Researcher: The target is an Enterococcaceae protein containing an RNA polymerase sigma-70 region 4 domain: MLKDNGRYSLSEIEFCLKNKSVLQQRAEATGNMSATVETVIDAENCLSKANLTANQSVVLQLRWLYNFTLKECGNILGVSVEAVRQSENSAKIKIQKVLDVWNEELLING

The starting binder is an antibody Fv: VH: QVQLKESGPGLVAPSQSLSITCTVSGFSLTDYDVHWVRQPPGKGLEWLGVIEGDGSTDYNSALMSRLSINRDNSKSQVFLKLNSLQTDDTAIYYCARDQGWPQNLLSYWGQGTLVTVSA VL: DIQMTQSPASLSASVGETVTITCRASENILDFLAWYQHKQGKSPQLLVYNADNLAEGVPSRFSGSGSGTQFSLKINSLQPEDFGSYYCQHHLLYPFTFGGGTKLEIK

Predicted complex (target, then binder):
Amino acid sequence: MLKDNGRYSLSEIEFCLKNKSVLQQRAEATGNMSATVETVIDAENCLSKANLTANQSVVLQLRWLYNFTLKECGNILGVSVEAVRQSENSAKIKIQKVLDVWNEELLING
Amino acid sequence: QVQLKESGPGLVAPSQSLSITCTVSGFSLTDYDVHWVRQPPGKGLEWLGVIEGDGSTDYNSALMSRLSINRDNSKSQVFLKLNSLQTDDTAIYYCARDQGWPQNLLSYWGQGTLVTVSA
Amino acid sequence: DIQMTQSPASLSASVGETVTITCRASENILDFLAWYQHKQGKSPQLLVYNADNLAEGVPSRFSGSGSGTQFSLKINSLQPEDFGSYYCQHHLLYPFTFGGGTKLEIK
């Protein structure tokens, strides 16, 4: 679920995914799982609806979940740094389109 | 709910072409990738190819000269075509949708359709 | 193309035993490795993704491990419903490839 103000930004989605492991460990250790789990679930649902290509999705996993640099991703995937950057940027545009729809729906319904 | 269902010819002669239709419901073909997988009798699973939400395709390298994947978004249908059939193309053919995120995981499968290539 | 080599090709075990199936990639695929279960007469089902993440609804007696080029699927306390075939598949880059499969038979 989104927060009460009803808006997620792209940077919040990126933050949740980059910090998923830490956020989940903290929630388990404290036993207060509900809000943290919902935020990570919302971020992952956003990515599921973003219609990422296979390459875009792998790039975001390497960059956001595994915290590899652009150069490291390029070496892993056999492409240039510029290709990795462009793939990540294209993925961000698709994610933003999902957020724009979700945020508009919240304003209308909320 | 997400559903996929394959429909094929059952029996086809060698040297002819195979056409299989995957009819989907519960999602838009422009939002998700659809993959094709087959299993010959007594053998393992073989990935055939994919059509992505943007319409781009990728294929199994050994089959790409004979294989094409197309779709009709307005009918919610994906089509597999395999030319120049041989008897070892006999298999159960499946279509499957990816999970979205994390991607490239075949989480939704049709029931499969048996195609027999026999003279 | 990345080739997946799976062993053993077949395996017999008794209910309650622990079994391990292995998969080797011809190239480094990091942890982009999935395991599927395929029972005769049914569609394949995803068990594990990214090497060690259980798919939703999969019993905890299944576990995956490995990275790079070597991976394993472990089934603890084997149950009658676990017989069937198991396939690894890399999901890093197209074209995807499956391992040759392991047929698990219950004694």

Where do they meet?

Modeller: The site is largely helical, with nonpolar residues such as Leu47, Val58, Leu62 and Leu77 beside polar ones such as Ser57 and Gln61, plus a loop carrying Asn51 and Thr53. All structures and binding effects here are predictions, not measurements, and may be mistaken. H: and L: mark the binder's heavy and light chains, and unprefixed residues are the target's. Numbering is sequential along each chain.

Researcher: What does H:P102S do in CDR-H3, where the proline just grazes Gln61?

Modeller: The modelled interface is essentially unchanged, so proline stays. Serine only brushes Ser57 and Gln61, suggesting that neither side chain contributes much.

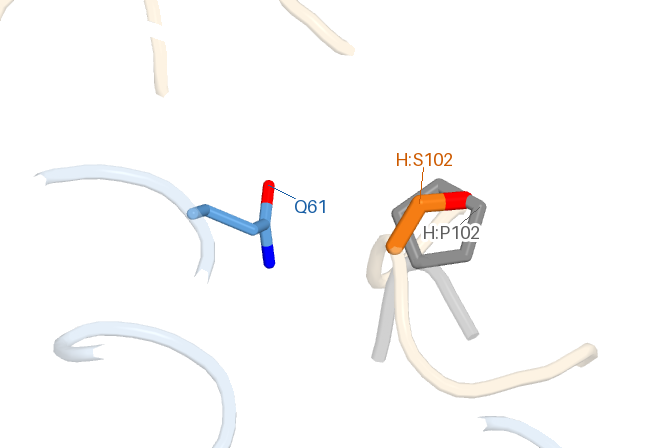
H:P102S near Gln61, with the old side chain in gray, the new one in orange and the target in blue. Here and below, any dashes link polar atoms that lie close in one sampled model; only those that persist from model to model count as bonds in the text.

Researcher: And H:D31S with H:W101S? H:Asp31 in CDR-H1 hardly reaches Asn51, while H:Trp101 in CDR-H3 lies against Glu44, Leu47, Leu52, Ser57, Leu60, Gln61 and Leu65.

Modeller: That pair is expected to hurt badly and is dropped. The mutant cannot be placed reliably. Serine probably cannot cover the leucine-rich surface as an indole ring does, although the two substitutions are not separated.

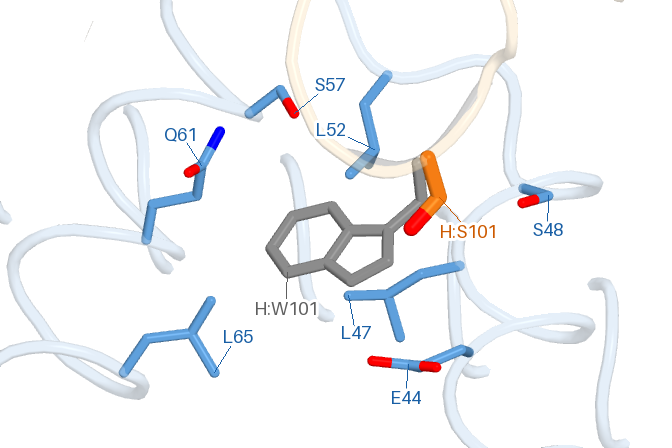
H:W101S laid onto the earlier pose, near residues including Leu47, Leu52, Gln61 and Leu65.

Researcher: In CDR-L1, L:Phe32 rests on Val58, Gln61, Leu62 and Tyr66. What about L:F32H?

Modeller: The modelled interface deteriorates, and phenylalanine remains. There is no dependable pose to inspect, but a smaller, more polar ring plausibly suits this mostly nonpolar patch less well.

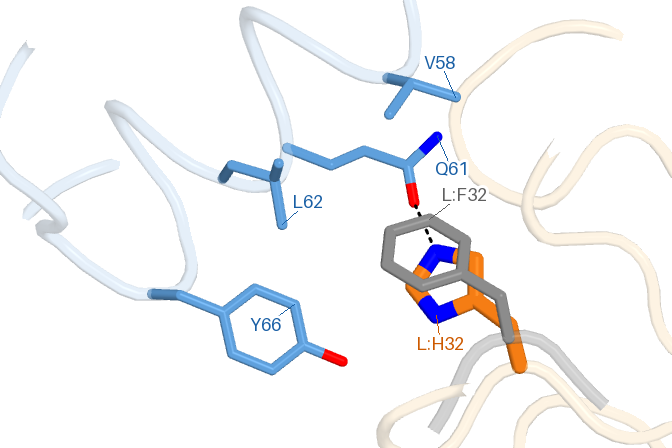
L:F32H with Val58, Gln61, Leu62 and Tyr66.

Researcher: What if H:G100Q accompanies H:W101Q? The glycine skims Ser57, next to the tryptophan on its leucine patch.

Modeller: The modelled interface deteriorates sharply, so the starting design stands. The new contacts are uncertain. Glutamine lacks the broad hydrophobic face of tryptophan, and replacing glycine may also restrict the loop's shape.

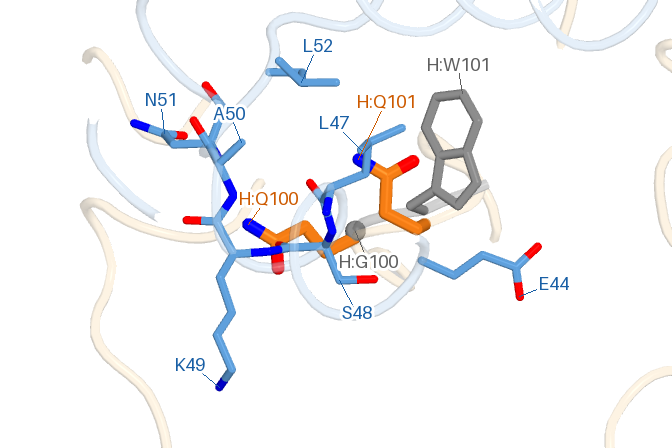
H:W101Q and H:G100Q laid onto the earlier pose, near residues including Glu44, Leu47, Asn51 and Leu52.

Researcher: How do L:L30Y and L:H91Y fare together? L:Leu30 in CDR-L1 has only glancing contact with Leu62, as does L:His91 in CDR-L3 with Val58.

Modeller: They are expected to help, and this becomes the best design so far. L:Tyr30 reaches Tyr66, Phe68 and Ile76, while L:Tyr91 still only grazes Val58. L:Leu92 gains contact with Leu77, though H:Trp101 loses Leu60 and L:Phe32 loses Tyr66. The new aromatic packing is a plausible explanation, but neither substitution is tested alone.

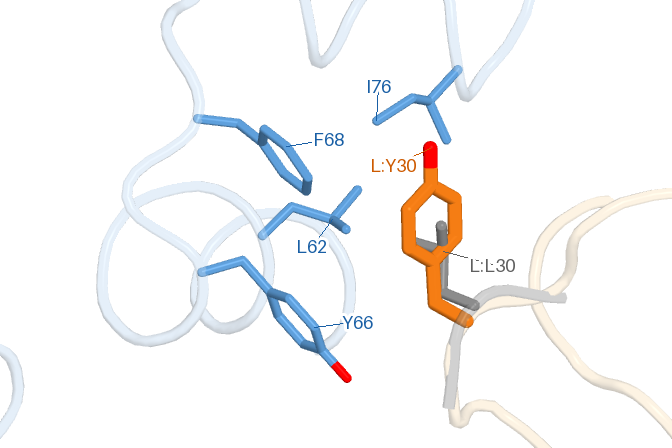
L:L30Y with Leu62, Tyr66, Phe68 and Ile76.

Researcher: L:Leu93 in CDR-L3 sits against Leu77. What follows from L:L93R?

Modeller: The modelled interface improves, and arginine is carried forward. It keeps the Leu77 contact and hydrogen-bonds to the backbone of Ile76. Its long aliphatic stem probably stands in for leucine while its tip adds a hydrogen-bond donor.

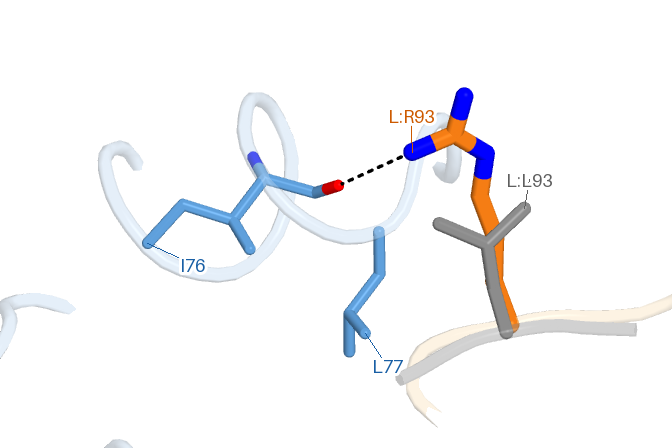
L:L93R with Ile76 and Leu77.

Researcher: What about H:D98Y with L:Y30F? H:Asp98 in CDR-H3 contacts Thr53 and Ala54 and hydrogen-bonds to the Ala54 backbone. L:Tyr30 lies on Tyr66, Phe68 and Ile76.

Modeller: This is expected to help, so both join the best design so far. H:Tyr98 still covers Thr53 and Ala54, and H:Asp33 now makes the backbone bond. L:Phe30 adds Leu62 to the tyrosine's contacts. H:Trp101 gains Leu17 and Trp64 but loses Ser48 and a hydrogen bond to Glu44, and the H:Asp31 backbone loses its bond to Lys94. The benefit may come from this broader shift toward hydrophobic packing.

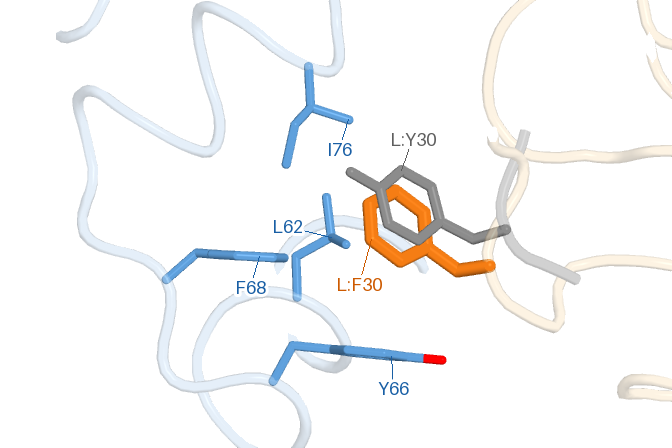
L:Y30F with Leu62, Tyr66, Phe68 and Ile76.

Researcher: H:Trp101 now touches Leu17, Leu47, Ser57, Leu60, Gln61, Trp64 and Leu65, with its backbone hydrogen-bonded to Ser57. H:Gly100 brushes Leu52 and Ser57. What do H:G100S and H:W101G do?

Modeller: They are expected to hurt, and neither is kept. The binder shifts, H:Gly101 holds no consistent contact, and H:Ser100 only skims Leu52, Thr53 and Ser57. H:Gln99 picks up Asn51 and H:Asp31 regains its bond to Lys94, but these apparently cannot replace the indole.

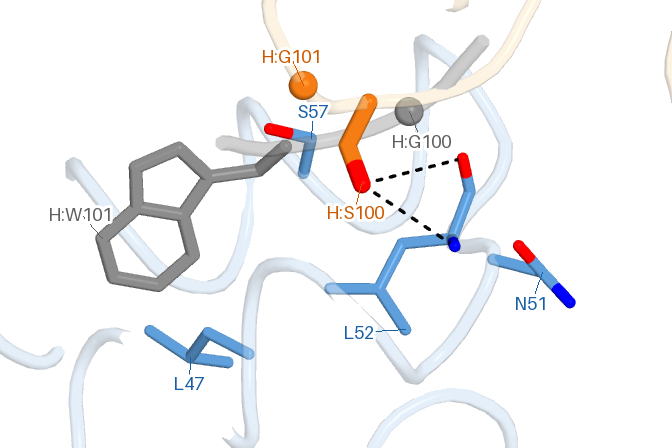
H:W101G and H:G100S near Leu47, Asn51, Leu52 and Ser57, with the old binder laid onto the new pose.

Researcher: Suppose H:W101G removes that same side chain alongside L:F30Y, which alters the ring on Leu62, Tyr66, Phe68 and Ile76?

Modeller: The modelled interface deteriorates, and the mutant is set aside. H:Gly101 retains the backbone bond to Ser57, L:Tyr30 loses Leu62, and L:Asn50 gains a hydrogen bond to Gln61. The missing tryptophan packing is the likelier cause, which would mean that the backbone bond alone is not enough.

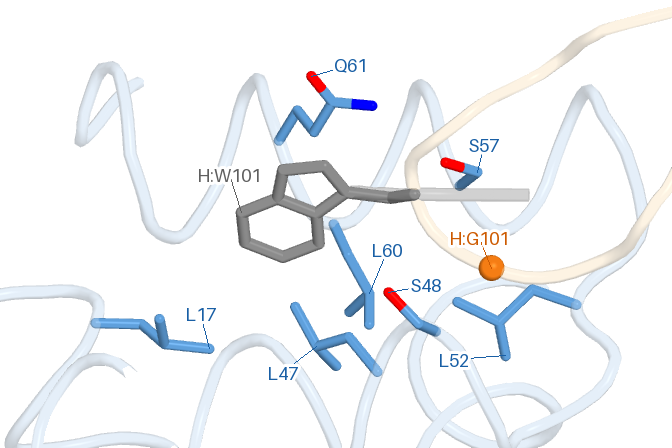
H:W101G among residues including Leu17, Leu47, Ser57, Leu60 and Gln61.

Researcher: And H:Y98F with L:R93E? The tyrosine covers Thr53 and Ala54, while the arginine bonds to the Ile76 backbone and leans on Leu77.

Modeller: Together they are expected to hurt, so both are discarded. H:Phe98 keeps only Ala54, and L:Glu93 scarcely reaches Ile76 or Leu77. H:Trp101 loses Trp64 and trades its Ser57 bond for one to Glu44, while H:Pro102 loses Leu47. Glutamate cannot donate arginine's hydrogen bond, which may matter, but so may removing the tyrosine hydroxyl.

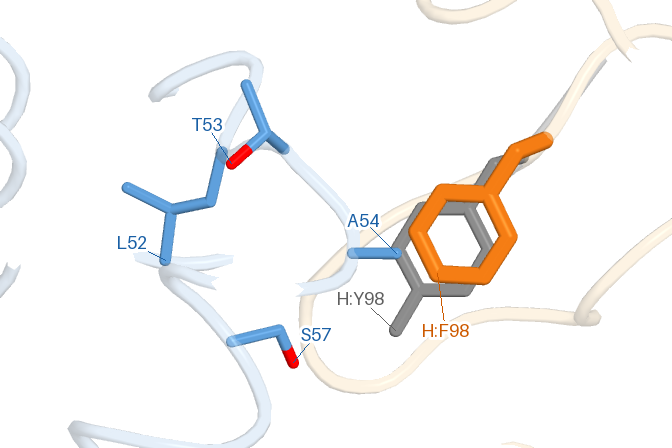
H:Y98F with Leu52, Thr53, Ala54 and Ser57.

Researcher: What does H:W101E do alone, where the indole meets the leucines and Trp64?

Modeller: The modelled interface deteriorates, so tryptophan stays. Glutamate contacts only Ser48, and both H:Asp33 and H:Tyr98 lose their hold on Ala54, despite a new bond from the H:Pro102 backbone to Ser57. This isolates the position. As with serine, glutamine and glycine, the likely problem is the absence of a large hydrophobic surface.

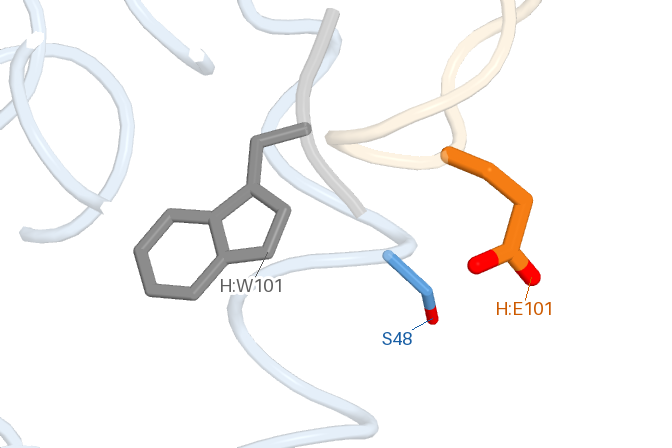
H:W101E near Ser48, with the old binder laid onto the new pose.

Researcher: And L:F30Y by itself, on the patch of Leu62, Tyr66, Phe68 and Ile76?

Modeller: It is predicted to make little difference, and phenylalanine is retained. Tyrosine keeps all but Leu62, so either ring seems adequate. That points to H:D98Y as the source of the gain when paired with L:Y30F, and to H:W101G as the source of the loss when paired with L:F30Y.

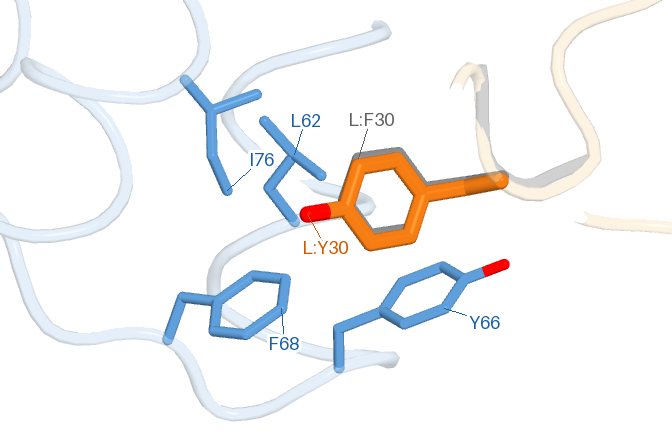
L:F30Y with Leu62, Tyr66, Phe68 and Ile76.

Researcher: In the best design so far, H:Pro102 rests against Leu47 and Ser48. How does H:P102D compare?

Modeller: The modelled interface comes out about level, so proline stays. Aspartate hydrogen-bonds to Ser48 and H:Trp101 to Glu44, but H:Trp101 loses Trp64 and H:Tyr98 loses Thr53. The polar gains may offset the lost packing.

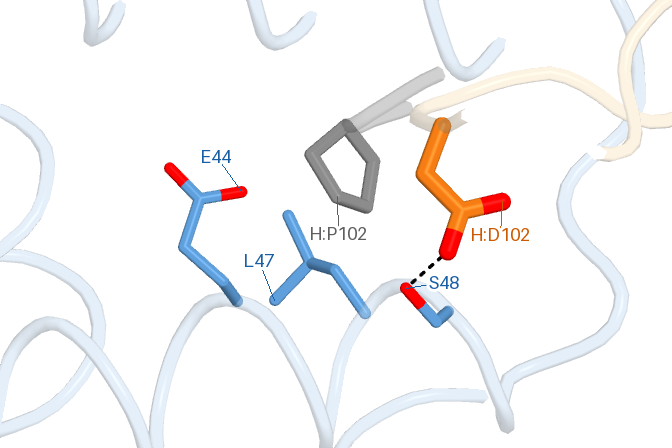
H:P102D with Glu44, Leu47 and Ser48.

Researcher: H:Tyr32 in CDR-H1 both touches and hydrogen-bonds to Asn51. What happens with H:Y32F?

Modeller: No appreciable change is expected, and tyrosine remains. Phenylalanine keeps the contact without the bond. That bond may be worth little because water can satisfy the same groups.

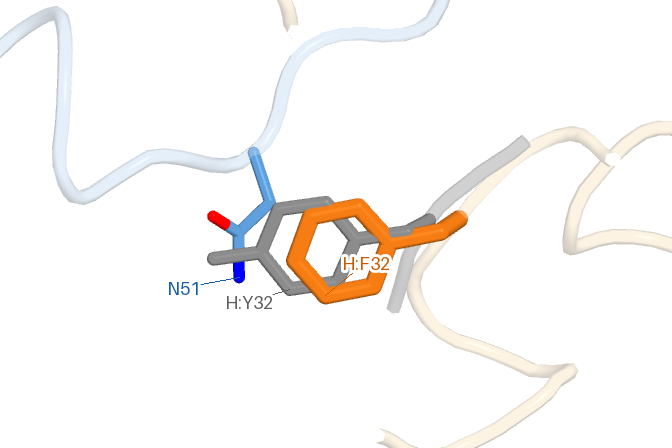
H:Y32F beside Asn51.

Researcher: What about H:E52Y with L:F30Y? H:Glu52 in CDR-H2 contacts Thr53, and L:Phe30 lies on Leu62, Tyr66, Phe68 and Ile76.

Modeller: The predicted effect is neutral, so neither is adopted. H:Tyr52 keeps Thr53 and adds a hydrogen bond to Asn55, while L:Tyr30 preserves the phenylalanine's contacts. The contacts do not explain why the extra bond brings no gain.

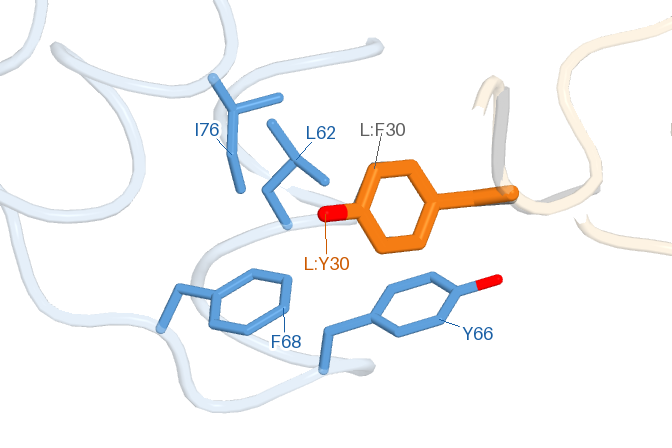
L:F30Y beside Leu62, Tyr66, Phe68 and Ile76.

Researcher: And H:D31Y with L:Y91K, where the old residues merely brush Asn51 and Val58, respectively?

Modeller: The modelled interface holds steady, and the best design so far stands. The H:Tyr31 backbone bonds to Asn51, while L:Lys91 remains marginal at Val58. H:Trp101 gains a bond to Gln61, but H:Tyr32 loses its Asn51 bond and L:Phe32 loses Leu62. These exchanges may roughly cancel.

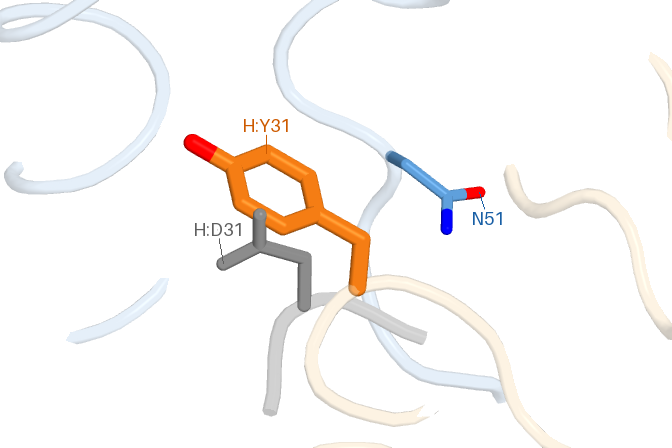
H:D31Y beside Asn51.

Researcher: How about H:P102N with L:R93K? The proline contacts Leu47 and Ser48, and the arginine engages Leu77 and the Ile76 backbone.

Modeller: They are expected neither to help nor to hurt, and are not carried forward. H:Asn102 only grazes Glu44 and Ser57, H:Trp101 loses Trp64, and H:Asp31 gains contact with Asn51. L:Lys93 reproduces arginine's contacts, probably because it too has a long stem ending in a donor.

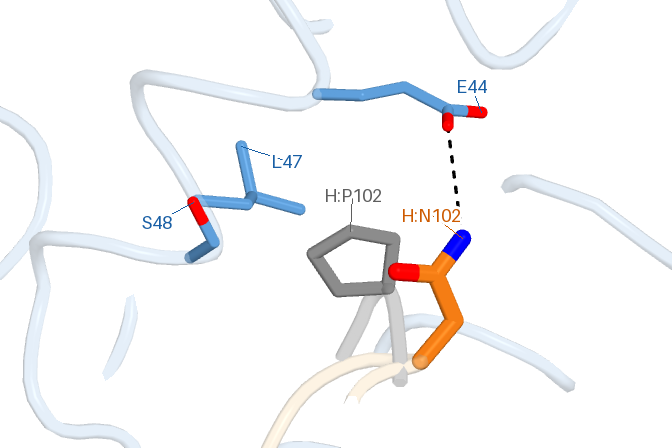
H:P102N with Glu44, Leu47 and Ser48.

Researcher: Which design is best overall?

Modeller: The one carrying H:D98Y, L:L30F, L:H91Y and L:L93R. Its modelled interface is greatly improved over the start and is predicted with moderate confidence. Its sequence is: VH: QVQLKESGPGLVAPSQSLSITCTVSGFSLTDYDVHWVRQPPGKGLEWLGVIEGDGSTDYNSALMSRLSINRDNSKSQVFLKLNSLQTDDTAIYYCARYQGWPQNLLSYWGQGTLVTVSA VL: DIQMTQSPASLSASVGETVTITCRASENIFDFLAWYQHKQGKSPQLLVYNADNLAEGVPSRFSGSGSGTQFSLKINSLQPEDFGSYYCQHYLRYPFTFGGGTKLEIK

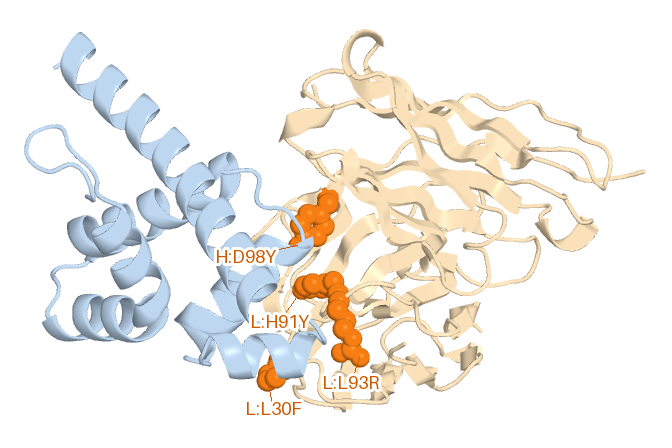
The final complex, with the target in pale blue, the binder in pale orange and side chains that differ from the start as orange spheres.

Researcher: So what does this target want from a binder?

Modeller: The predictions favor large rings on its hydrophobic helical surfaces. Chief among them is H:Trp101, against Leu17, Leu47, Leu60, Trp64 and Leu65, supported by L:Phe32 on Val58 and Leu62. They also favor phenylalanine or tyrosine at L:30 facing Tyr66, Phe68 and Ile76, and H:Tyr98 over Thr53 and Ala54. At L:93, arginine or lysine can both lie along Leu77 and bond to the Ile76 backbone.

H:102 tolerates several small polar residues, and adding or removing hydrogen bonds around Asn51 and Asn55 changes little. The predictions argue against small or polar replacements for H:Trp101, histidine at L:32, and glutamate at L:93 combined with phenylalanine at H:98.